# Shaping a minibinder against the opy1 PH domain

The target is a pleckstrin homology (PH) domain from opy1, a protein of the fission yeast Schizosaccharomyces pombe. The binding site spans several β-strands and their adjoining loops, where exposed hydrophobic side chains lie among charged and polar ones.

Target sequence: KVLMQGTIHWLHGNLHRWSKCWAVVRGYGMTIYNTNREYKPVKVIPIADIQDVAEINVPESSHKYFFTVITQNKPIEFRVDNEDSLILWVAALKTSID

The starting design is an 81-residue minibinder that meets this site with four strands: ERVYVHTAEVPGDEKYYRVWAVVLVARDGEVRRAILKIVIPKRGVTDEELARRVRRYVEEAIERLARGEADYLEIRVVEEE

This is the structural model for those sequences.
């Protein structure tokens, strides 16, 4: 049921700042919450809206690991702390798309 | 200075190419980024011409980021017939 979940950062808000969030990937899509209590979603990204997932490693940056969820609307940017996490998130999202 | 670009065409529109581009410019430990939404009428536009126009818009975004115009840009390109 849950393919991947955890605390990650996403580029969010009118000022486009990195915000910590609790994200959950299931077969039907990706849901963003403020906390791991999963009380009220801040954003719901249905699987049908996800066109692609791009991973981007930037070794020269202090924050190196990003993935982008390409939707029919605006792309959504995420940041994770390590390469292993990046691989798991991208794999979960690509599995859901399939 | 390093540049990372990802483009994705959004299918399902009969009259328009719709392309998202994500551009990252990394310098001195910092990353500046641009999100481009590119809408180009399909009439009279081949795939090769589409690629050339998208590349031009991406190159312009790279220049704006490289010169420090902003840390984050949202760029909307809507061409008319």
């Amino acid at each position: 049921k849950v393919l991947m979940q955890g605390t990650i950062h996403w580029l969010h808000g009118n000022l486009h700042r990195w915000s910590k969030c609790w994200a959950v990937v299931r077969g039907y899509g990706m849901t963003i919450y403020n906390t791991n209590r999963e009380y009220k979603p801040v954003k719901v990204i249905p699987i049908a809206d996800i066109q692609d997932v791009a991973e981007i490693n930037v070794p020269e940056s202090s924050h190196k690991y990003f993935f982008t969820v390409i939707t029919q609307n605006k792309p959504i940017e995420f940041r994770v702390d390590n390469e292993d996490s990046l691989i798991l998130w991208v794999a979960a999202l690509k599995t859901s798309i399939d | 200075e390093r540049v990372y670009v990802h483009t994705a065409e959004v299918p399902g529109d009969e009259k328009y190419y719709r392309v998202w581009a994500v551009v990252l410019v990394a310098r001195d430990g910092e990353v500046r980024r641009a999100i481009l939404k590119i809408v180009i009428p399909k009439r009279g536009v081949t795939d090769e011409e589409l690629a050339r126009r998208v590349r031009r818009y991406v190159e312009e975004a790279i220049e704006r980021l490289a010169r420090g115009e902003a840390d984050y840009l949202e760029i909307r390109v809507v061409e008319e017939e």

All structures and binding changes here come from a computational model that assesses predicted interfaces, and none is measured. Each candidate is made from the best design so far, called the parent, and compared with it. Target residues are always labelled as such, and all others belong to the binder.

## Strands 3 and 4

Our model estimates that Y72D+E74G greatly diminishes binding. On the parent's strand 4, Y72 rests against target L11 and H16 and hydrogen-bonds to target K74, while E74 forms a salt bridge with that lysine and a hydrogen bond to target H16. The candidate cannot be placed reliably on the target. Losing an aromatic ring and a charge pair together may leave this edge unanchored.

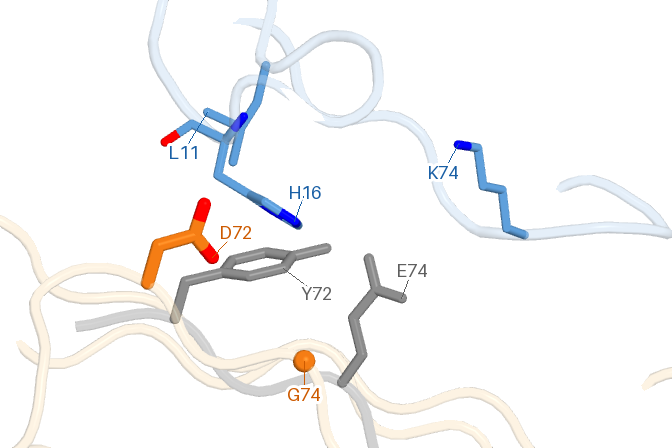
Y72D+E74G beside target L11, H16 and K74, with old side chains in gray, new ones in orange and target residues in blue. Throughout, dashed lines are the polar contacts of just the one model drawn; the description keeps to bonds found in a majority of the models.

For predicted binding, R33K+I35V on strand 3 is very harmful. In the parent, R33 lies against target W18 and I35 against target P75, but the candidate has no dependable bound structure. Both mutations keep the chemical class while shortening the side chain, which suggests that reach matters at one or both positions.

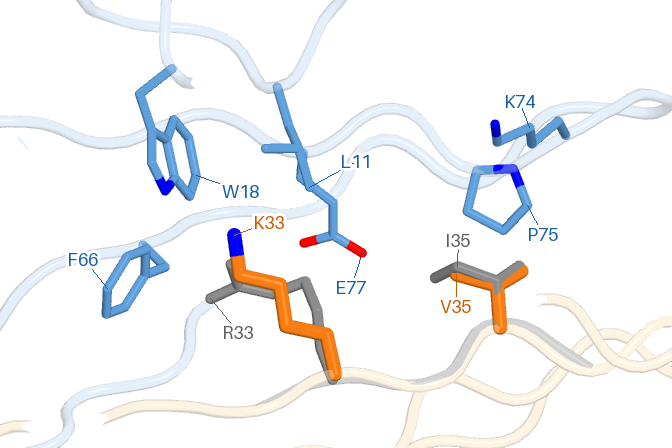
R33K+I35V laid onto the earlier design's pose, with target W18, F66, P75 and E77.

Following K37Q+R76E, the modelled complex is more stable, and this candidate becomes the parent. Neither position, on strands 3 and 4 respectively, holds a lasting contact before or after. Elsewhere, R33 gains a salt bridge with target E77. The benefit may be indirect, perhaps through the binder's more negative charge, and cannot be assigned to either mutation.

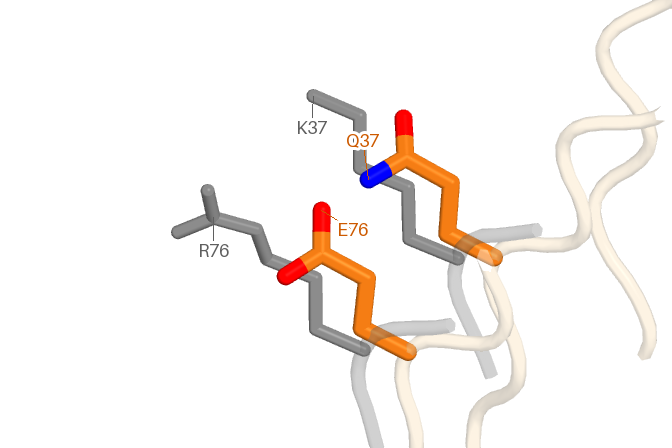
K37Q+R76E, with no target residue close enough to be drawn.

## The two ends of strand 2

When you put W20D+A26H into the binder, predicted affinity falls sharply. The parent's W20 covers target N73, K74 and P75 and hydrogen-bonds to the backbone of target N73, while A26 touches target E60. The model finds no convincing placement for the candidate. Aspartate offers neither tryptophan's broad surface nor its hydrogen-bond donor, and histidine may crowd the space that alanine fits.

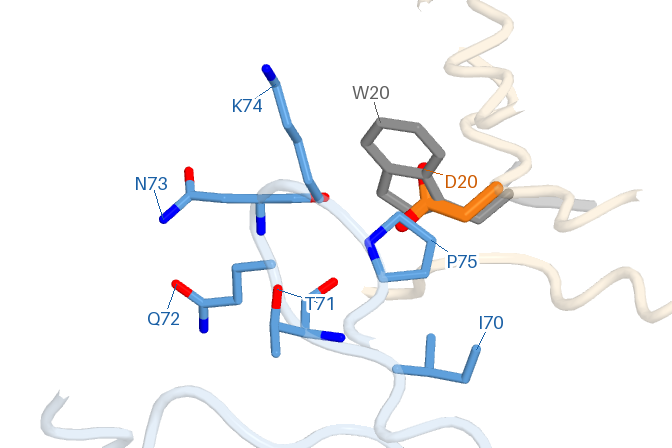
W20D beside the target stretch from I70 to P75.

The model estimates that R18M+A26M weakens binding severely. Beforehand, R18 only grazes target Q72 and A26 meets target E60; afterwards, the bound arrangement is uncertain. Both candidates that enlarge position 26 fare badly, hinting at limited room, although each carries another mutation that could be responsible.

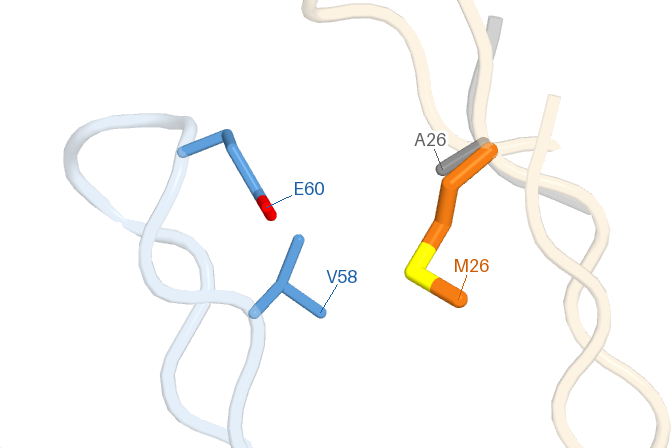
A26M with target V58 and E60.

## Polar contacts across the sheet

For computed binding, R2S+R33L+E74F is harmful. On strand 1, S2 hydrogen-bonds to target E60 where R2 had leaned on it, and Y4 loses its own bond to that glutamate. L33 still touches target E77 but gives up the salt bridge and the contact with target W18. F74 finds no steady partner, whereas E74 paired with target K74. The loss of charge pairing is a likely cause.

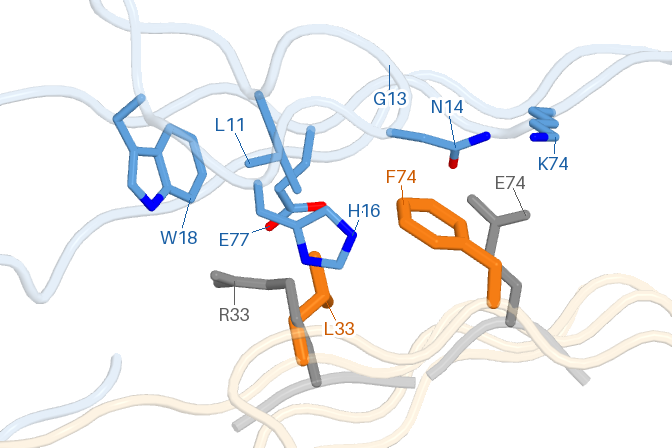
R33L+E74F near target H16, W18, K74 and E77.

Following H6R+A8W+E74W, the complex is predicted to be less stable. On strand 1, H6 hydrogen-bonds to target D52 and touches target A54 and I70. R6 keeps only the alanine contact, reaching instead to target I56 and the backbone of target E55. W8 extends the A8 contact with target I70 to target A54 and T68, while W74 touches target K74 without a salt bridge. The added bulk apparently fails to make up for the lost polar pairings.

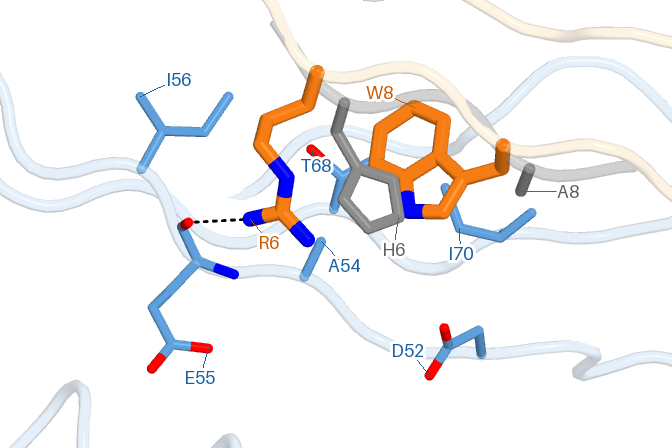
H6R+A8W among target D52, A54, E55, I56, T68 and I70.

With E9A+Y72E in the binder, expected affinity falls. Position 9, on strand 1, has no regular contact in either form. Y72 lies against target L11 and H16, whereas E72 touches and hydrogen-bonds to the histidine alone. A new hydrogen bond seems a poor exchange for a ring that covers the leucine, though E9A may also contribute.

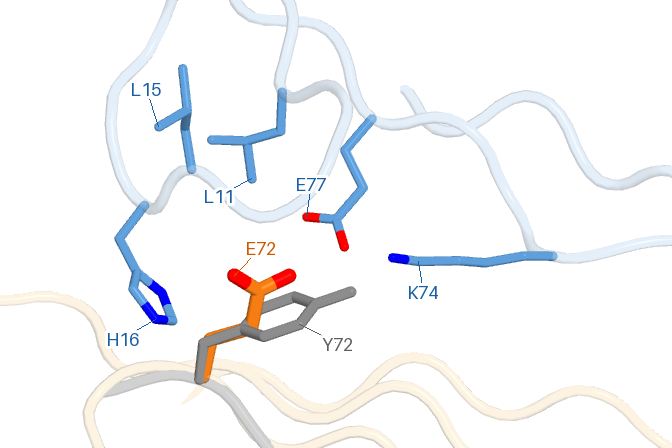
Y72E near target L11, H16, K74 and E77.

Our model estimates that E74D boosts binding, so it is carried forward. Like the glutamate, D74 forms a salt bridge with target K74, and it adds a hydrogen bond to target H16. That lysine also gains contact with I35 and a hydrogen bond from Y72, while W20 gains a bond to the backbone of target T71. Here a single mutation earns the credit. Keeping the charge on a side chain one carbon shorter may let the target loop settle more snugly.

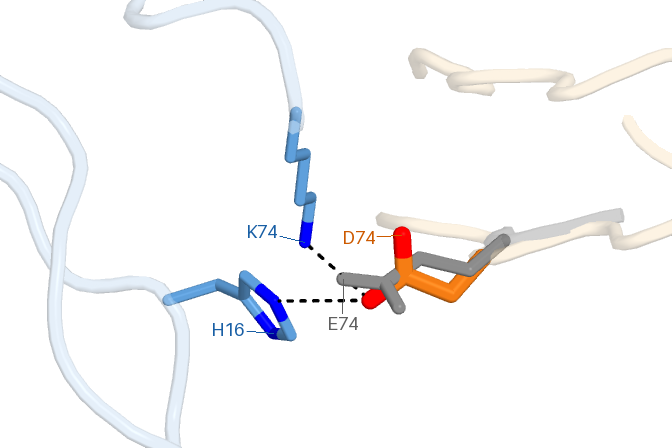
E74D with target H16 and K74.

## Strand 2 and positions outside the contact face

For predicted binding, L24G+R32K+V39K is beneficial, and all three mutations enter the parent. L24 on strand 2 contacts target I56 and F66, whereas G24 only brushes the isoleucine. Positions 32 and 39 on strand 3 have no persistent contacts before or after.

Meanwhile, R2 and Y4 let go of target E60, Y4 hydrogen-bonds to the backbone of target N57, and target Q72 gains a contact from V10 and a hydrogen bond from R18. Removing the leucine might let the sheet seat itself differently, but its effect is not isolated from the two lysines.

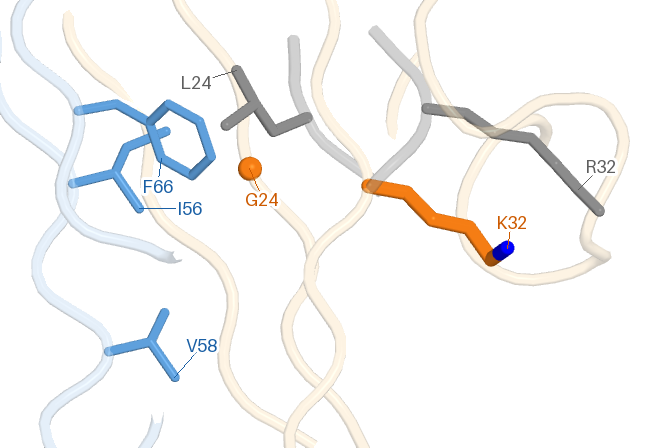
L24G+R32K with target I56, V58 and F66.

Following E1M+Y17N, the computed complex is more stable, and the pair is kept. Position 1 is at the chain's start and position 17 is on strand 2. Neither engages the target steadily in either design, so the contacts do not explain this gain.

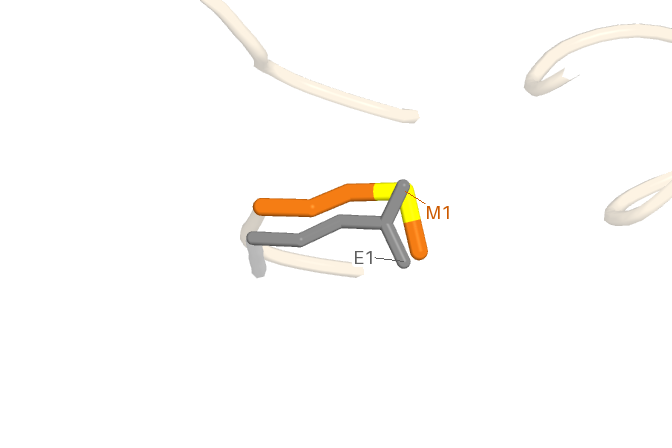
E1M, with no target residue near enough to appear.

## Around target V58 and F66

When you introduce V31L+Y72E+D74E, predicted affinity drops steeply. On strand 3, V31 nestles against target V58, K64 and F66, and L31 swaps the lysine contact for target I56. E72 hydrogen-bonds to target W18 but loses the tyrosine's contacts with target L11, H16 and E77. E74 keeps the salt bridge with target K74, yet reverses a favorable mutation. R18 and W20 also lose their hydrogen bonds, suggesting a disturbance across the interface.

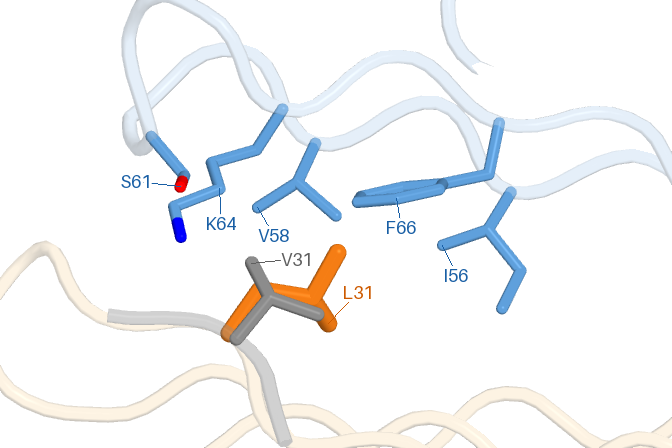
V31L among target I56, V58, K64 and F66.

By the model's estimate, V31M+Q37R greatly reduces binding. M31, like leucine, trades target K64 for target I56. Q37 by now lies against target K74 and P75, and R37 does too, placing a positive charge beside the lysine. Y4 loses its packing against target N57, and R33 its contact with target I56. A longer residue at 31 may shift the sheet, and charge repulsion at 37 could add to the cost.

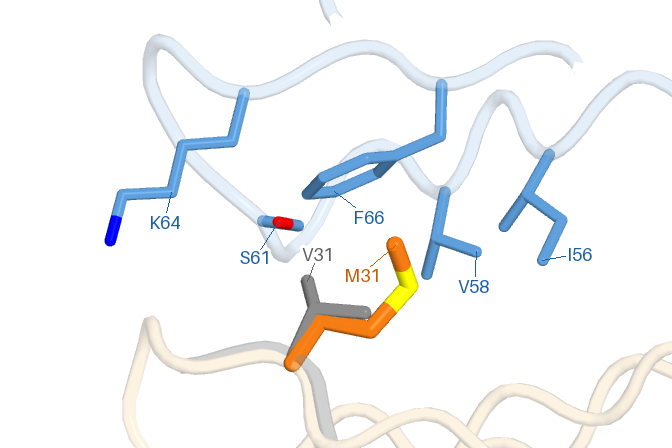
V31M with target I56, V58, S61, K64 and F66.

## Along target I70 to E77

For modelled binding, A8S+G29Q is very damaging. S8 retains the alanine's contacts with target D52 and I70 and adds a hydrogen bond to the aspartate. Loop position 29 only skims the region around target S61 in either form. W20 gains contact with target N73 and K74, and Y72 bonds to target E77, but the hydrogen bonds from R18 to target Q72 and from W20 to target T71 disappear. These distant losses may matter, since the local contacts offer little explanation.

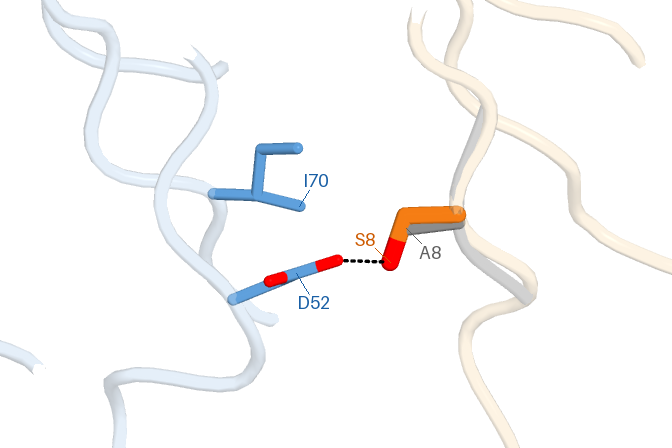
A8S beside target D52 and I70.

Following Q37E+Y72E, the predicted complex is much less stable. E37 loses the glutamine's hold on target K74 and P75, despite a charge that might seem to suit the lysine. E72 scarcely reaches target L11 and W18, where tyrosine rested on target L11, H16 and E77. R18 and W20 again lose their hydrogen bonds. Every candidate with an acid at 72 fares worse, which points to a need for the ring, although that mutation never comes alone.

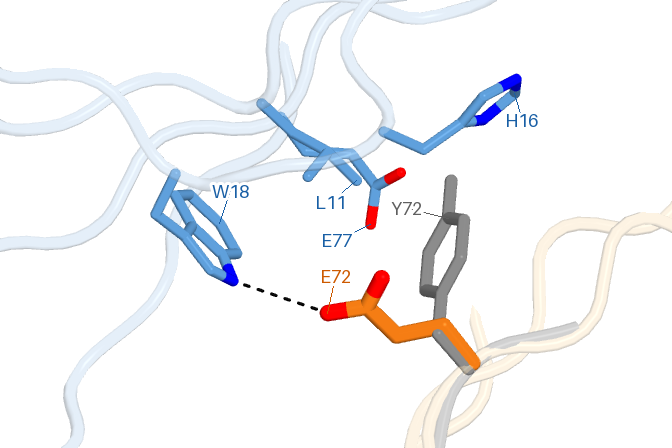
Y72E with target L11, H16, W18 and E77.

When you put I35E into the binder, expected affinity plunges. I35 sits against target K74 and P75, and with glutamate the model cannot settle on a bound structure. The likely reason is that the proline ring and the lysine's hydrocarbon stem need a nonpolar partner. A nearby positive charge does not by itself make a good site for an acid.

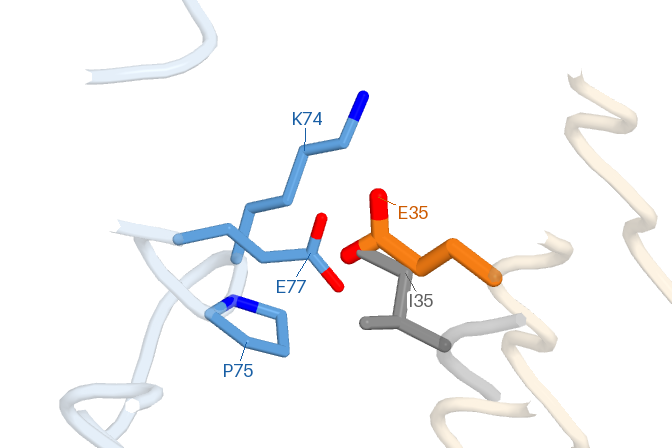
I35E beside target K74, P75 and E77.

Our model estimates that I35A+R43K strongly diminishes binding. The parent's I35 covers target K74 and P75, while R43 lies in a loop with no stable contact. The candidate's placement is too uncertain to read contacts from. Together with the valine and glutamate candidates, this suggests that position 35 needs sufficient size as well as nonpolar character.

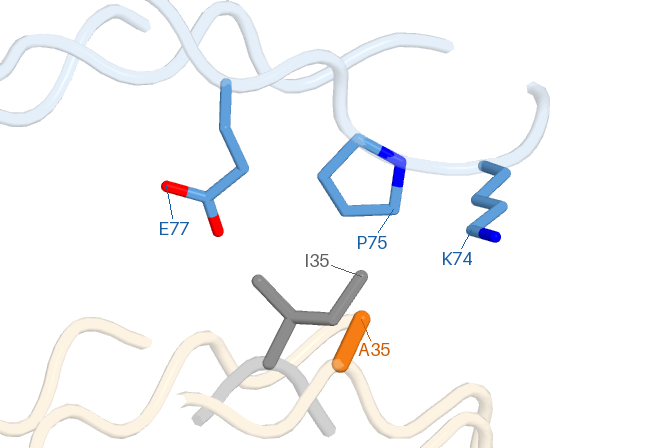
I35A with target K74, P75 and E77.

## Strands 1 and 2

For predicted binding, Y4T+R18N is highly detrimental. Y4 stretches along target I56, N57 and V58 and bonds to the backbone there, whereas T4 hardly reaches that strand. N18 loses the arginine's hydrogen bond to target Q72, and W20 loses its backbone bonds as well. Both replacements are probably too short, and new contacts elsewhere, such as V22 with target I56, do not compensate.

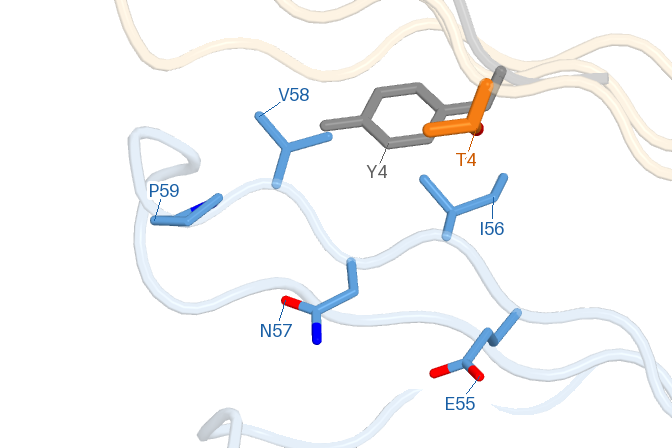
Y4T along the target stretch from E55 to P59.

Following H6Y+W20N, the modelled complex is far less stable. In the parent, H6 bonds to target D52 and touches target A54, while W20 rests on target I70 and P75 and bonds to the backbone of target T71 and N73. No trustworthy arrangement emerges for the candidate. Asparagine can donate hydrogen bonds but lacks the large ring, and tyrosine may fit poorly beside the aspartate, so either mutation could be responsible.

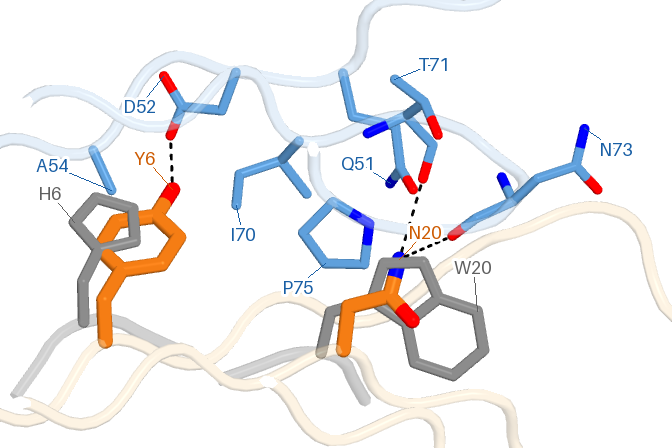
H6Y+W20N with target D52, A54, I70, T71, N73 and P75.

## The whole interface

The best design carries E1M+Y17N+L24G+R32K+K37Q+V39K+E74D+R76E. It is predicted to bind far better than the starting design, and its interface is modelled with confidence.

Final sequence: MRVYVHTAEVPGDEKYNRVWAVVGVARDGEVKRAILQIKIPKRGVTDEELARRVRRYVEEAIERLARGEADYLDIEVVEEE

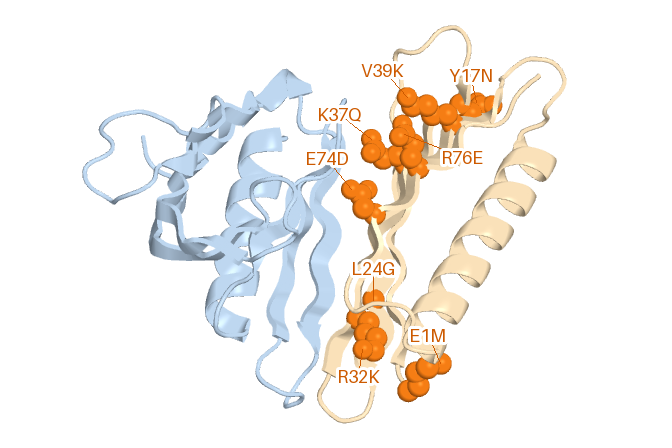
The whole final complex, with the target in pale blue, the binder in pale orange and side chains that differ from the start as orange spheres.

The predictions favor a binder that holds the target loop around K74 and P75 with several kinds of side chain. W20 supplies a large ring and backbone hydrogen bonds, I35 nonpolar bulk, Q37 a neutral polar contact and D74 a short acid, while R18 reaches target Q72. The evidence is cleanest at positions 35 and 74, where single mutations were compared.

Across the rest of the site, they favor aromatic Y4 along target I56 to V58 and aromatic Y72 over target L11 and H16, with H6 bonding to target D52 and R33 pairing with target E77. Compact residues appear to suit positions 8, 24, 26 and 31, though these preferences all rest on combined mutations. The predictions argue against acids at 35, 37 or 72, shrinking the aromatic anchors, lengthening residues 26 or 31, and trading the salt bridges at 33 and 74 for hydrophobic bulk.